# Editing a nanobody against a Micrococcales acyl carrier protein

Target, acyl carrier protein (possibly a single domain of it): MDDGRLRETVLRVLGEVAPEVDVSDVDPGEDLREQFDLDSMDILNLAIGLFQATGVEIPEKDYRQIVTVDGCVDYLARTAGSS

Starting nanobody, numbered sequentially along its chain: QVQLQESGGGLVQAGGSLRLSCAAAGRTDDIYRTGWFRQAPGKEREFVGTMVLSSGRIYYADSVKGRFIISRDNAKNTVYLQMNSLKPEDTAVYYCAARIVNLALFNSDWYWGQGTQVTVSS

In silico complex, binder last:
């Protein structure tokens, strides 16, 4: 699967969860909580949104892996590509 | 689920002010963000401003910063949009919105009111 398509999905979900975020201006390696002043509810909603978009469950114990755009892409690629 | 009803729209002259209200009813405990969006004729719906209920943080679109103010009356489950220094470009249908988390179903989505028309005449 194409990481570029996963990245587009992650950015779309991020913008749905936090409409104030300009997803074209995201540093993919920087912590979203620092970059955009997101809180733990925003990260929870990001995990839910990614599940709704991809079917990949992200349990709470893994939320520290999805605090960056790159982390989201890597998590989804690793989990969705296991077949 | 949640029901959202906007009110307070109308016709106002440029430079004027208007206050919109959004009353929420139903399962309001699951709302984590609330806010306002608008749609002008022939345009896509655009973000106006949101309030994050957990932190109280409020965010505005650049086009309305300094002119629009979001506030909330927790006792009435009502969110307000105070619109000052209105311009003809602010003419649109304004929608109240709430982001709802349902942990039992593991979903989250925006729910929308029916909209209220704001028309700013020059």
């Amino acid at each position: 699967m194409d990481d570029g398509r996963l990245r587009e999905t992650v950015l779309r979900v991020l913008g749905e969860v936090a409409p104030e975020v300009d997803v074209s201006d995201v540093d993919p390696g920087e912590d979203l909580r620092e970059q955009f002043d997101l809180d733990s509810m925003d990260i929870l909603n990001l995990a839910i949104g990614l599940f709704q978009a991809t079917g990949v469950e992200i349990p709470e114990k893994d939320y520290r892996q999805i605090v960056t755009v790159d982390g989201c892409v890597d998590y989804l690629a690793r989990t969705a590509g296991s077949s | 689920q949640v029901q959202l009803q906007e009110s307070g729209g109308g016709l106002v002259q440029a430079g004027g002010s208007l206050r919109l209200s959004c009353a929420a009813a139903g399962r309001t405990d699951d709302i984590y963000r609330t806010g306002w969006f608008r749609q002008a004729p022939g345009k896509e719906r655009e973000f106006v401003g949101t309030m994050v209920l957990s932190s109280g943080r409020i965010y505005y679109a650049d086009s309305v910063k300094g002119r629009f103010i979001i506030s909330r009356d927790n006792a009435k489950n009502t969110v307000y949009l105070q619109m000052n220094s209105l311009k003809p470009e602010d003419t649109a249908v304004y929608y109240c919105a709430a982001r709802i988390v349902n942990l039992a179903l593991f979903n989250s989505d925006w729910y929308w009111g029916q909209g209220t028309q704001v028309t700013v005449s020059s």

The site on the target combined acidic residues (E20, D37, D39, D42), a loop proline (P19), and a helical surface bearing nonpolar L44, I48 and F51 beside polar N45 and Q52. The binder's CDR1 and CDR2 faced the acids, its framework covered the proline, and CDR3 lay along the helix. Nothing was measured: all structures and outcomes here were computed predictions.

## Variant 1: N107S

The binder's N107, in CDR3, grazed target I48 and Q52. The bottom line on N107S was essentially unchanged predicted binding. Serine brushed the same pair, suggesting that the amide contributed little, and the starting design stayed.

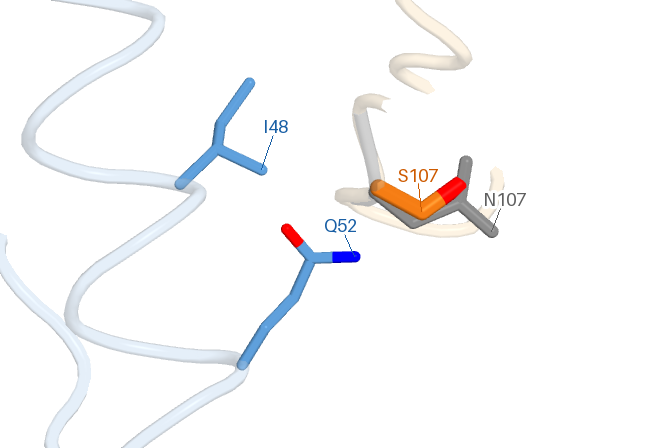
N107S beside target I48 and Q52, with the old side chain gray, the new one orange and target residues blue. Dashes in these pictures mark polar contacts in a single prediction; the discussion ignores those that don't recur across predictions.

## Variant 2: S108N

In CDR3, S108 hydrogen-bonded to target N45, rested against I48 and bonded to Q52 through its backbone. Compared with the best design so far, S108N produced far looser predicted binding. No reliable pose emerged, perhaps because asparagine was too large for the space against the helix.

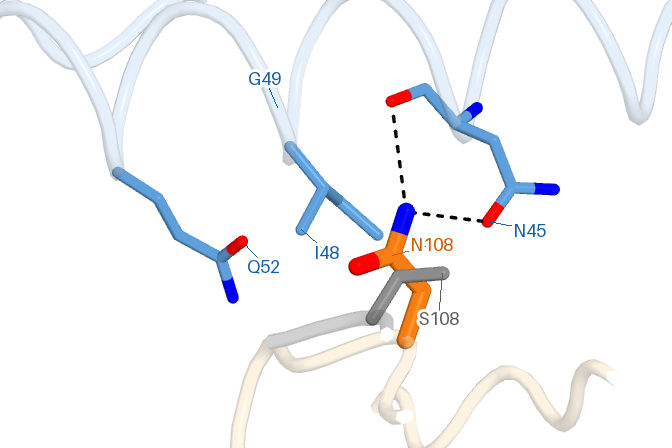
S108N with target N45, I48, G49 and Q52.

## Variant 3: N107T+S108L

Binder N107 skimmed target I48 and Q52, while its neighbour S108 engaged both of them and N45. In this binder, N107T+S108L sharply reduced predicted binding. The complex could not be placed with confidence. Crowding by leucine was plausible, although the two edits were not separated.

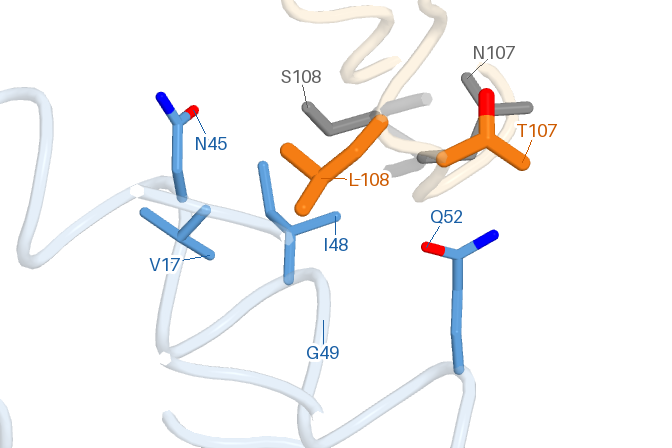
N107T+S108L near target N45, I48 and Q52.

## Variant 4: F106D

The ring of F106, in CDR3, lay against target I48 and F51. Upon F106D, the complex was predicted to form far less readily. Its geometry was uncertain, but a short, charged side chain was probably a poor substitute on a nonpolar patch.

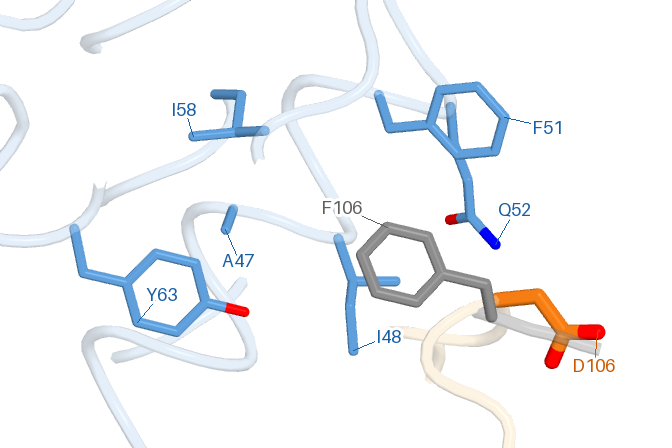
F106D among target residues including I48, F51 and Y63.

## Variant 5: F106P

Proline replaced the same binder ring that covered target I48 and F51. F106P was notable for greatly impairing modelled binding. No dependable pose was found. Proline has little reach and restricts the backbone, and either property could have disturbed CDR3.

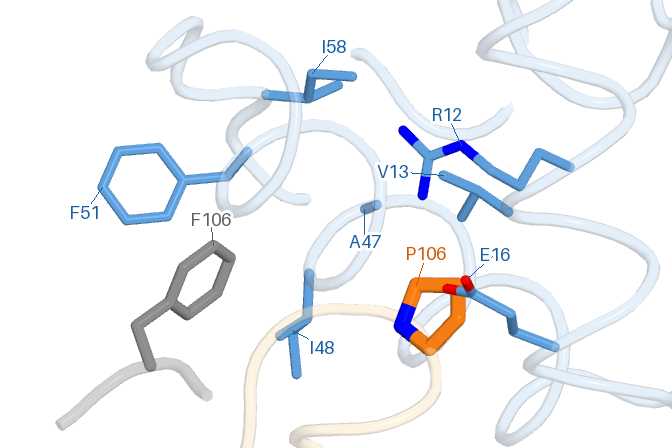
F106P laid onto the earlier design's pose, with target residues including I48 and F51.

## Variant 6: S54K+N107M

In CDR2, S54 hydrogen-bonded to target D39, while binder N107 lightly met target I48 and Q52. The net result of S54K+N107M was about the same predicted binding, and neither edit was kept. Lysine found no lasting partner and methionine stayed peripheral. The serine's hydrogen bond seemed dispensable, unless the edits offset each other.

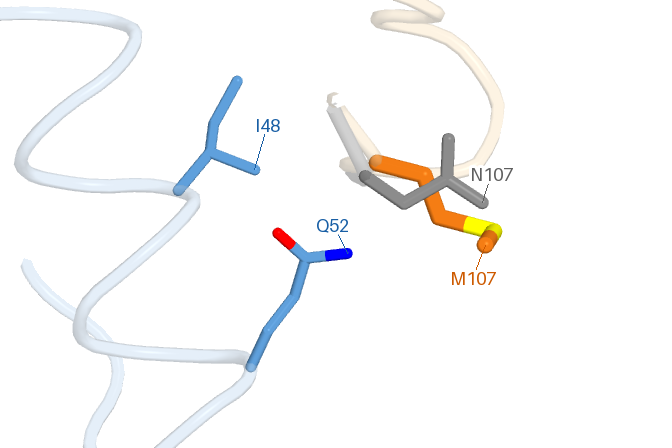
N107M beside target I48 and Q52.

## Variant 7: Y32E+R57F

Y32 in CDR1 contacted target M41, D42 and N45, hydrogen-bonding to D42, and R57 in CDR2 formed a salt bridge with target D37. Against the best design so far, Y32E+R57F gave much looser predicted binding. No trustworthy pose remained. Adding a negative charge and removing a positive one likely suited this acidic surface badly, but neither edit could be singled out.

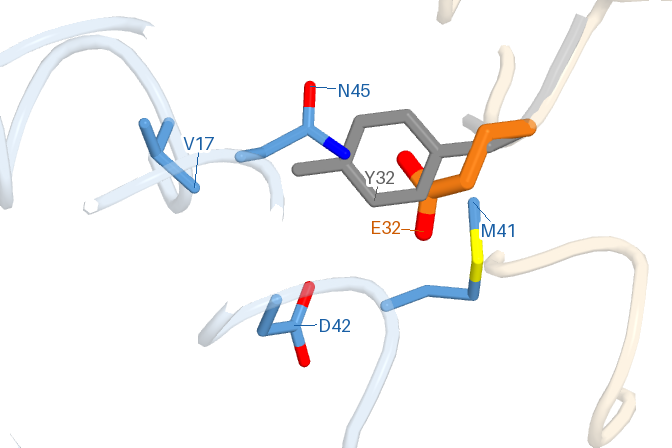
Y32E laid onto the earlier design's pose, with target V17, M41, D42 and N45.

## Variant 8: F106L

This edit exchanged binder F106, the partner of target I48 and F51, for leucine. In this binder, F106L did not appreciably alter predicted binding, and phenylalanine stayed. Leucine kept target F51 and traded I48 for E57, suggesting that a sizeable nonpolar side chain could serve without being aromatic.

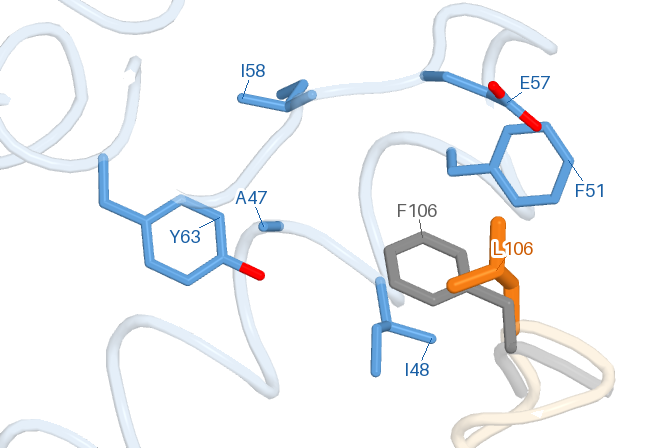
F106L with target residues including I48, F51 and E57.

## Variant 9: V52T

V52 in CDR2 made only glancing contact with target D39. Upon V52T, the complex was expected to form much less readily. It had no reliable pose, and valine's sparse contacts did not explain so large an effect.

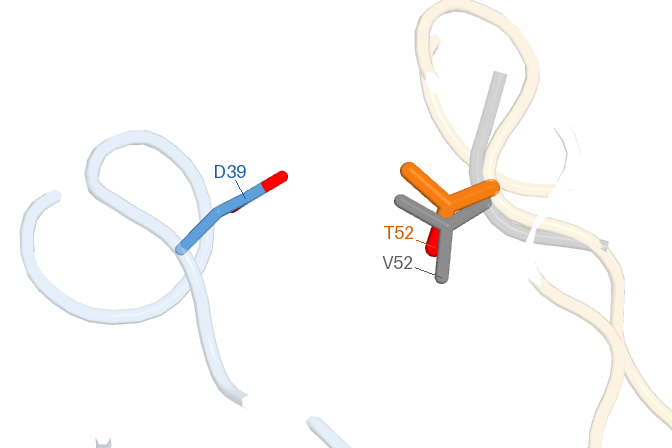
V52T laid onto the earlier design's pose, beside target D39.

## Variant 10: S108Q

Glutamine replaced binder S108, which sat against target N45, I48 and Q52. S108Q was of interest because it severely impaired predicted binding. The pose was again unresolved. As with asparagine, the ability to hydrogen-bond apparently could not make up for extra bulk.

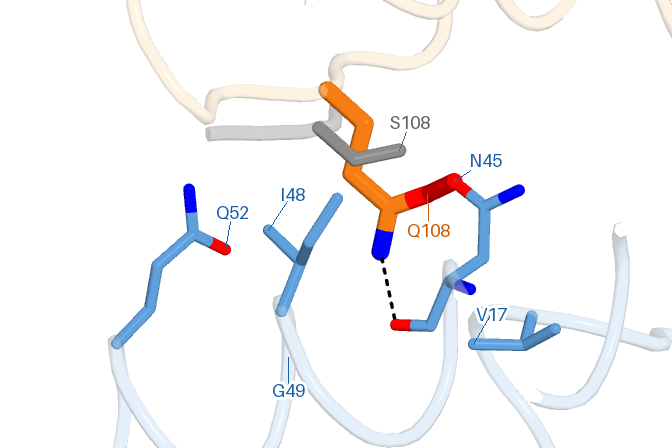
S108Q near target N45, I48, G49 and Q52.

## Variant 11: L105Q+N107S

In CDR3, L105 had no consistent target contact, and N107 only brushed target I48 and Q52. The bottom line on L105Q+N107S was improved predicted binding, making this the best design so far.

Neither new side chain added a contact, but binder D109 gained a hydrogen bond to target Q52. Since N107S alone had been neutral, the gain presumably came from L105Q or the combination, possibly through a shift in how the loop settled.

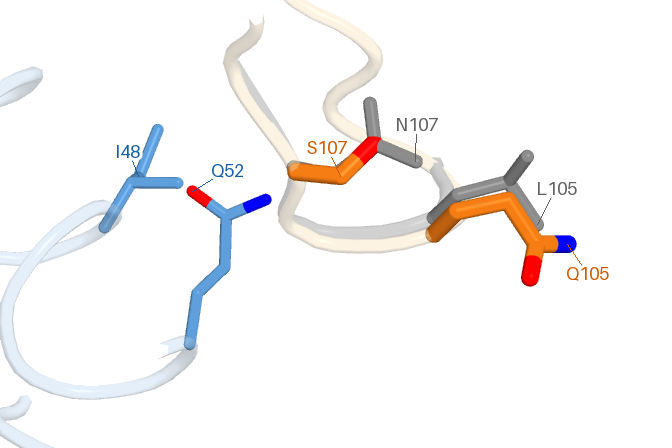
L105Q+N107S with target I48 and Q52.

## Variant 12: F106P

With L105Q+N107S carried forward, binder F106 still leaned on target I48 and F51. Compared with that design, F106P produced far looser modelled binding. Once more there was no credible pose, suggesting that the neighbouring edits had not made proline any more suitable.

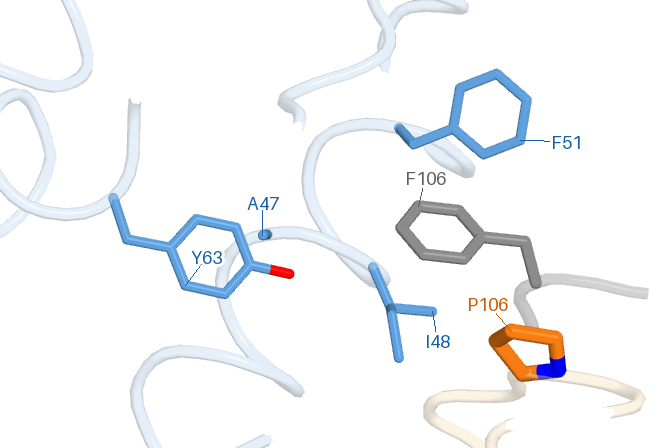
F106P beside target A47, I48, F51 and Y63.

## Variant 13: Y32R+S55D

Binder Y32 now touched target V17 as well as M41, D42 and N45, and kept its hydrogen bond to D42. S55 in CDR2 grazed target D39. In this binder, Y32R+S55D greatly reduced predicted binding.

Arginine retained only target M41, and aspartate had no stable contact. Binder R99 also lost its contact with target V17, and binder D109 its bond to target Q52. Lost tyrosine packing and repulsion between the new aspartate and target D39 may both have contributed.

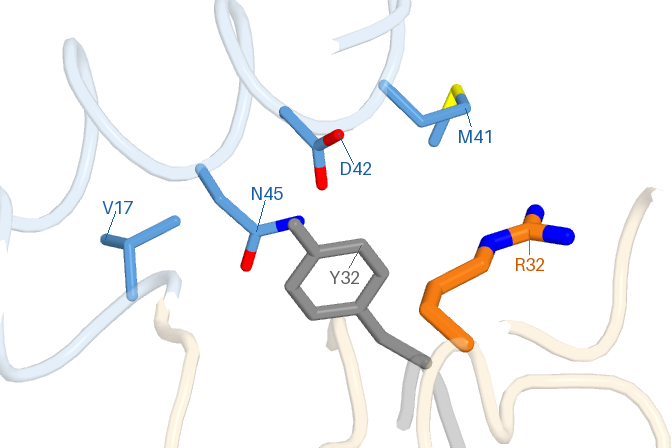
Y32R with target V17, M41, D42 and N45.

## Variant 14: Y32R

Here arginine alone replaced binder Y32, which spanned target V17, M41, D42 and N45. Upon Y32R, the complex was predicted to form less readily.

Arginine again reached only target M41. The hydrogen bonds from binder R33 to the target V17 backbone and from binder D109 to target Q52 disappeared. Tyrosine's fit apparently mattered more than a complementary charge, and the milder loss suggested that S55D had added harm in the previous variant.

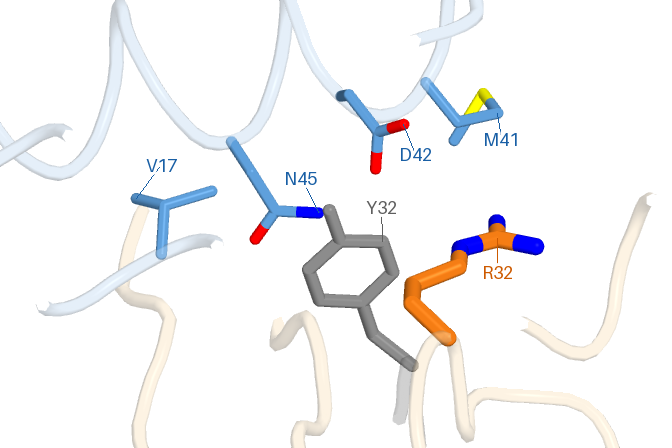
Y32R beside target V17, M41, D42 and N45.

## Variant 15: F106W

Tryptophan replaced binder F106 over target I48 and F51. F106W was notable for improving predicted binding, and it joined the best design so far. The indole kept both contacts and also reached target L44. Broader nonpolar coverage was the likely reason, consistent with leucine being tolerated while aspartate and proline were not.

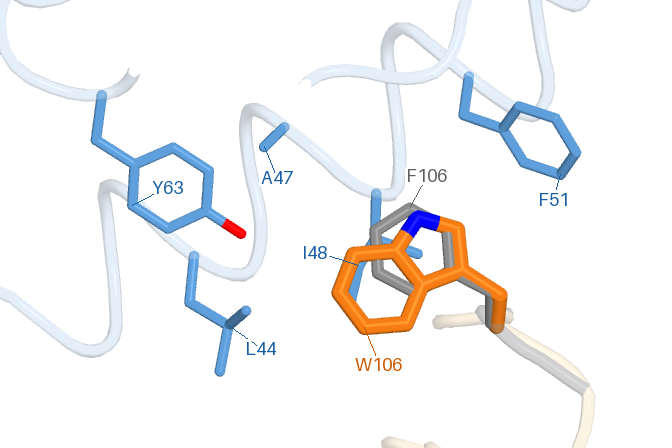
F106W with target residues including L44, I48 and F51.

## Variant 16: V52K

Lysine replaced binder V52, which only just reached target D39. The net result of V52K was better predicted binding, and the edit was carried forward.

Lysine lay against target D39 and D42, formed salt bridges with both, and hydrogen-bonded to the backbone of D37. Its long side chain probably delivered a positive charge into this acidic cluster, which neither valine nor threonine could do.

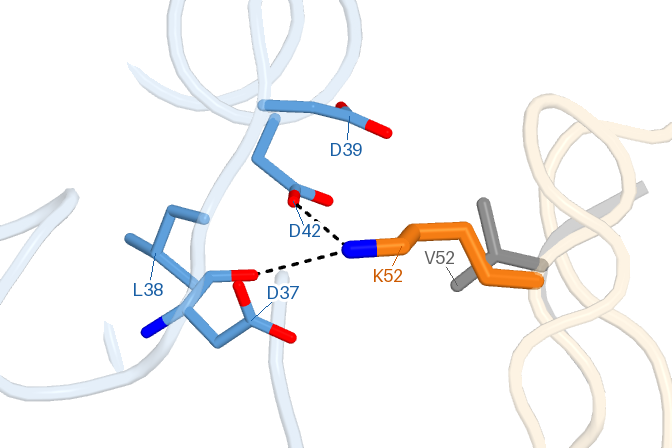
V52K with target D37, L38, D39 and D42.

## Variant 17: S108V

Binder S108 still touched target I48 and hydrogen-bonded to N45 and Q52. Relative to the best design so far, S108V produced looser predicted binding.

Valine contacted target N45 and I48 and kept the backbone bond to Q52, but lacked a hydroxyl for N45. Binder R99 bonded to that residue instead, while binder Y32 and R99 lost target V17 and binder D109 lost its bond to target Q52. Serine's small size and hydroxyl together seemed to support the surrounding contacts.

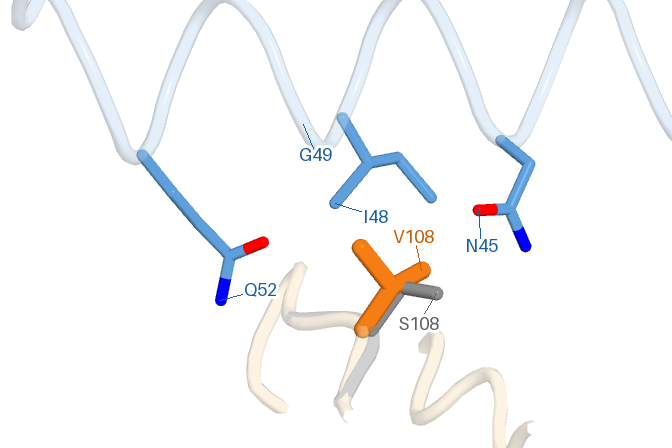
S108V with target N45, I48, G49 and Q52.

## Variant 18: A104S

A104 in CDR3 had no persistent contact with the target. In this binder, A104S left predicted binding about the same and was not kept. Serine found no partner either, which probably explained the indifference.

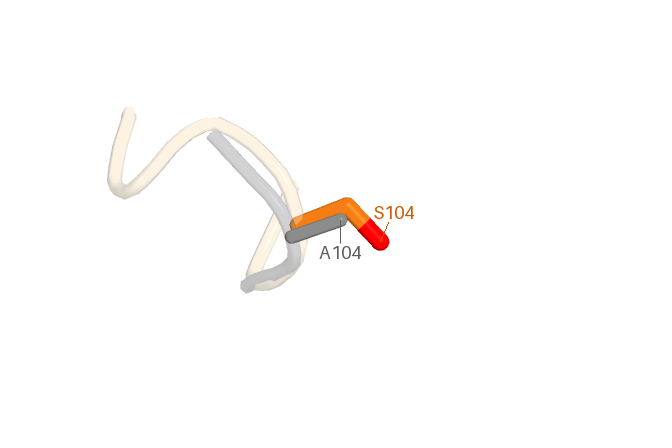
A104S, with no target residue close enough to be drawn.

## The final design and what the target favored

The best design overall was variant 16, carrying V52K+L105Q+F106W+N107S. It was predicted to bind far better than the start, with a confidently modelled interface.

Final sequence: QVQLQESGGGLVQAGGSLRLSCAAAGRTDDIYRTGWFRQAPGKEREFVGTMKLSSGRIYYADSVKGRFIISRDNAKNTVYLQMNSLKPEDTAVYYCAARIVNLAQWSSDWYWGQGTQVTVSS

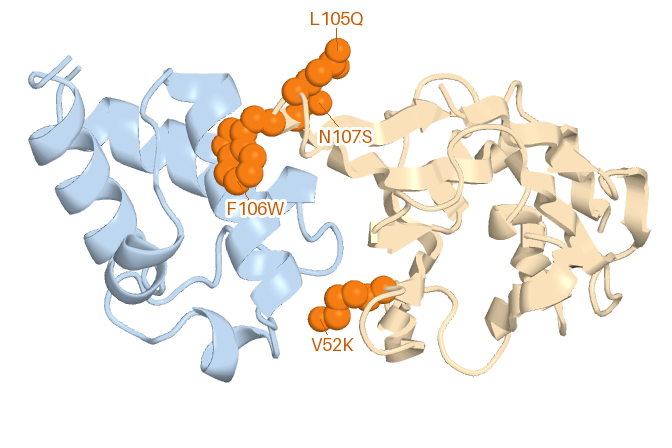
The whole final complex, with the target pale blue, the binder pale orange and side chains that differ from the start as orange spheres.

At the target's acidic patch, the predictions favored long, positive side chains in particular places: binder K52 against target D39 and D42, alongside the existing salt bridges from binder R33 to target E20 and D42 and from binder R57 to target D37. Binder position 32 preferred tyrosine, which both packed and hydrogen-bonded. The binder's aromatic F37, F47 and W110 surrounded target P19, although they were never edited.

Along the target helix, the predictions favored a large nonpolar residue at binder position 106, with tryptophan the best tried, and serine at 108. The binder pair Q105 and S107 was also favored, apparently indirectly, while positions 104 and 107 tolerated change. The predictions argued against anything larger than serine at 108, aspartate or proline at 106, threonine at 52 and arginine at 32. More tentatively, they also disfavored new acidic residues facing the target's own.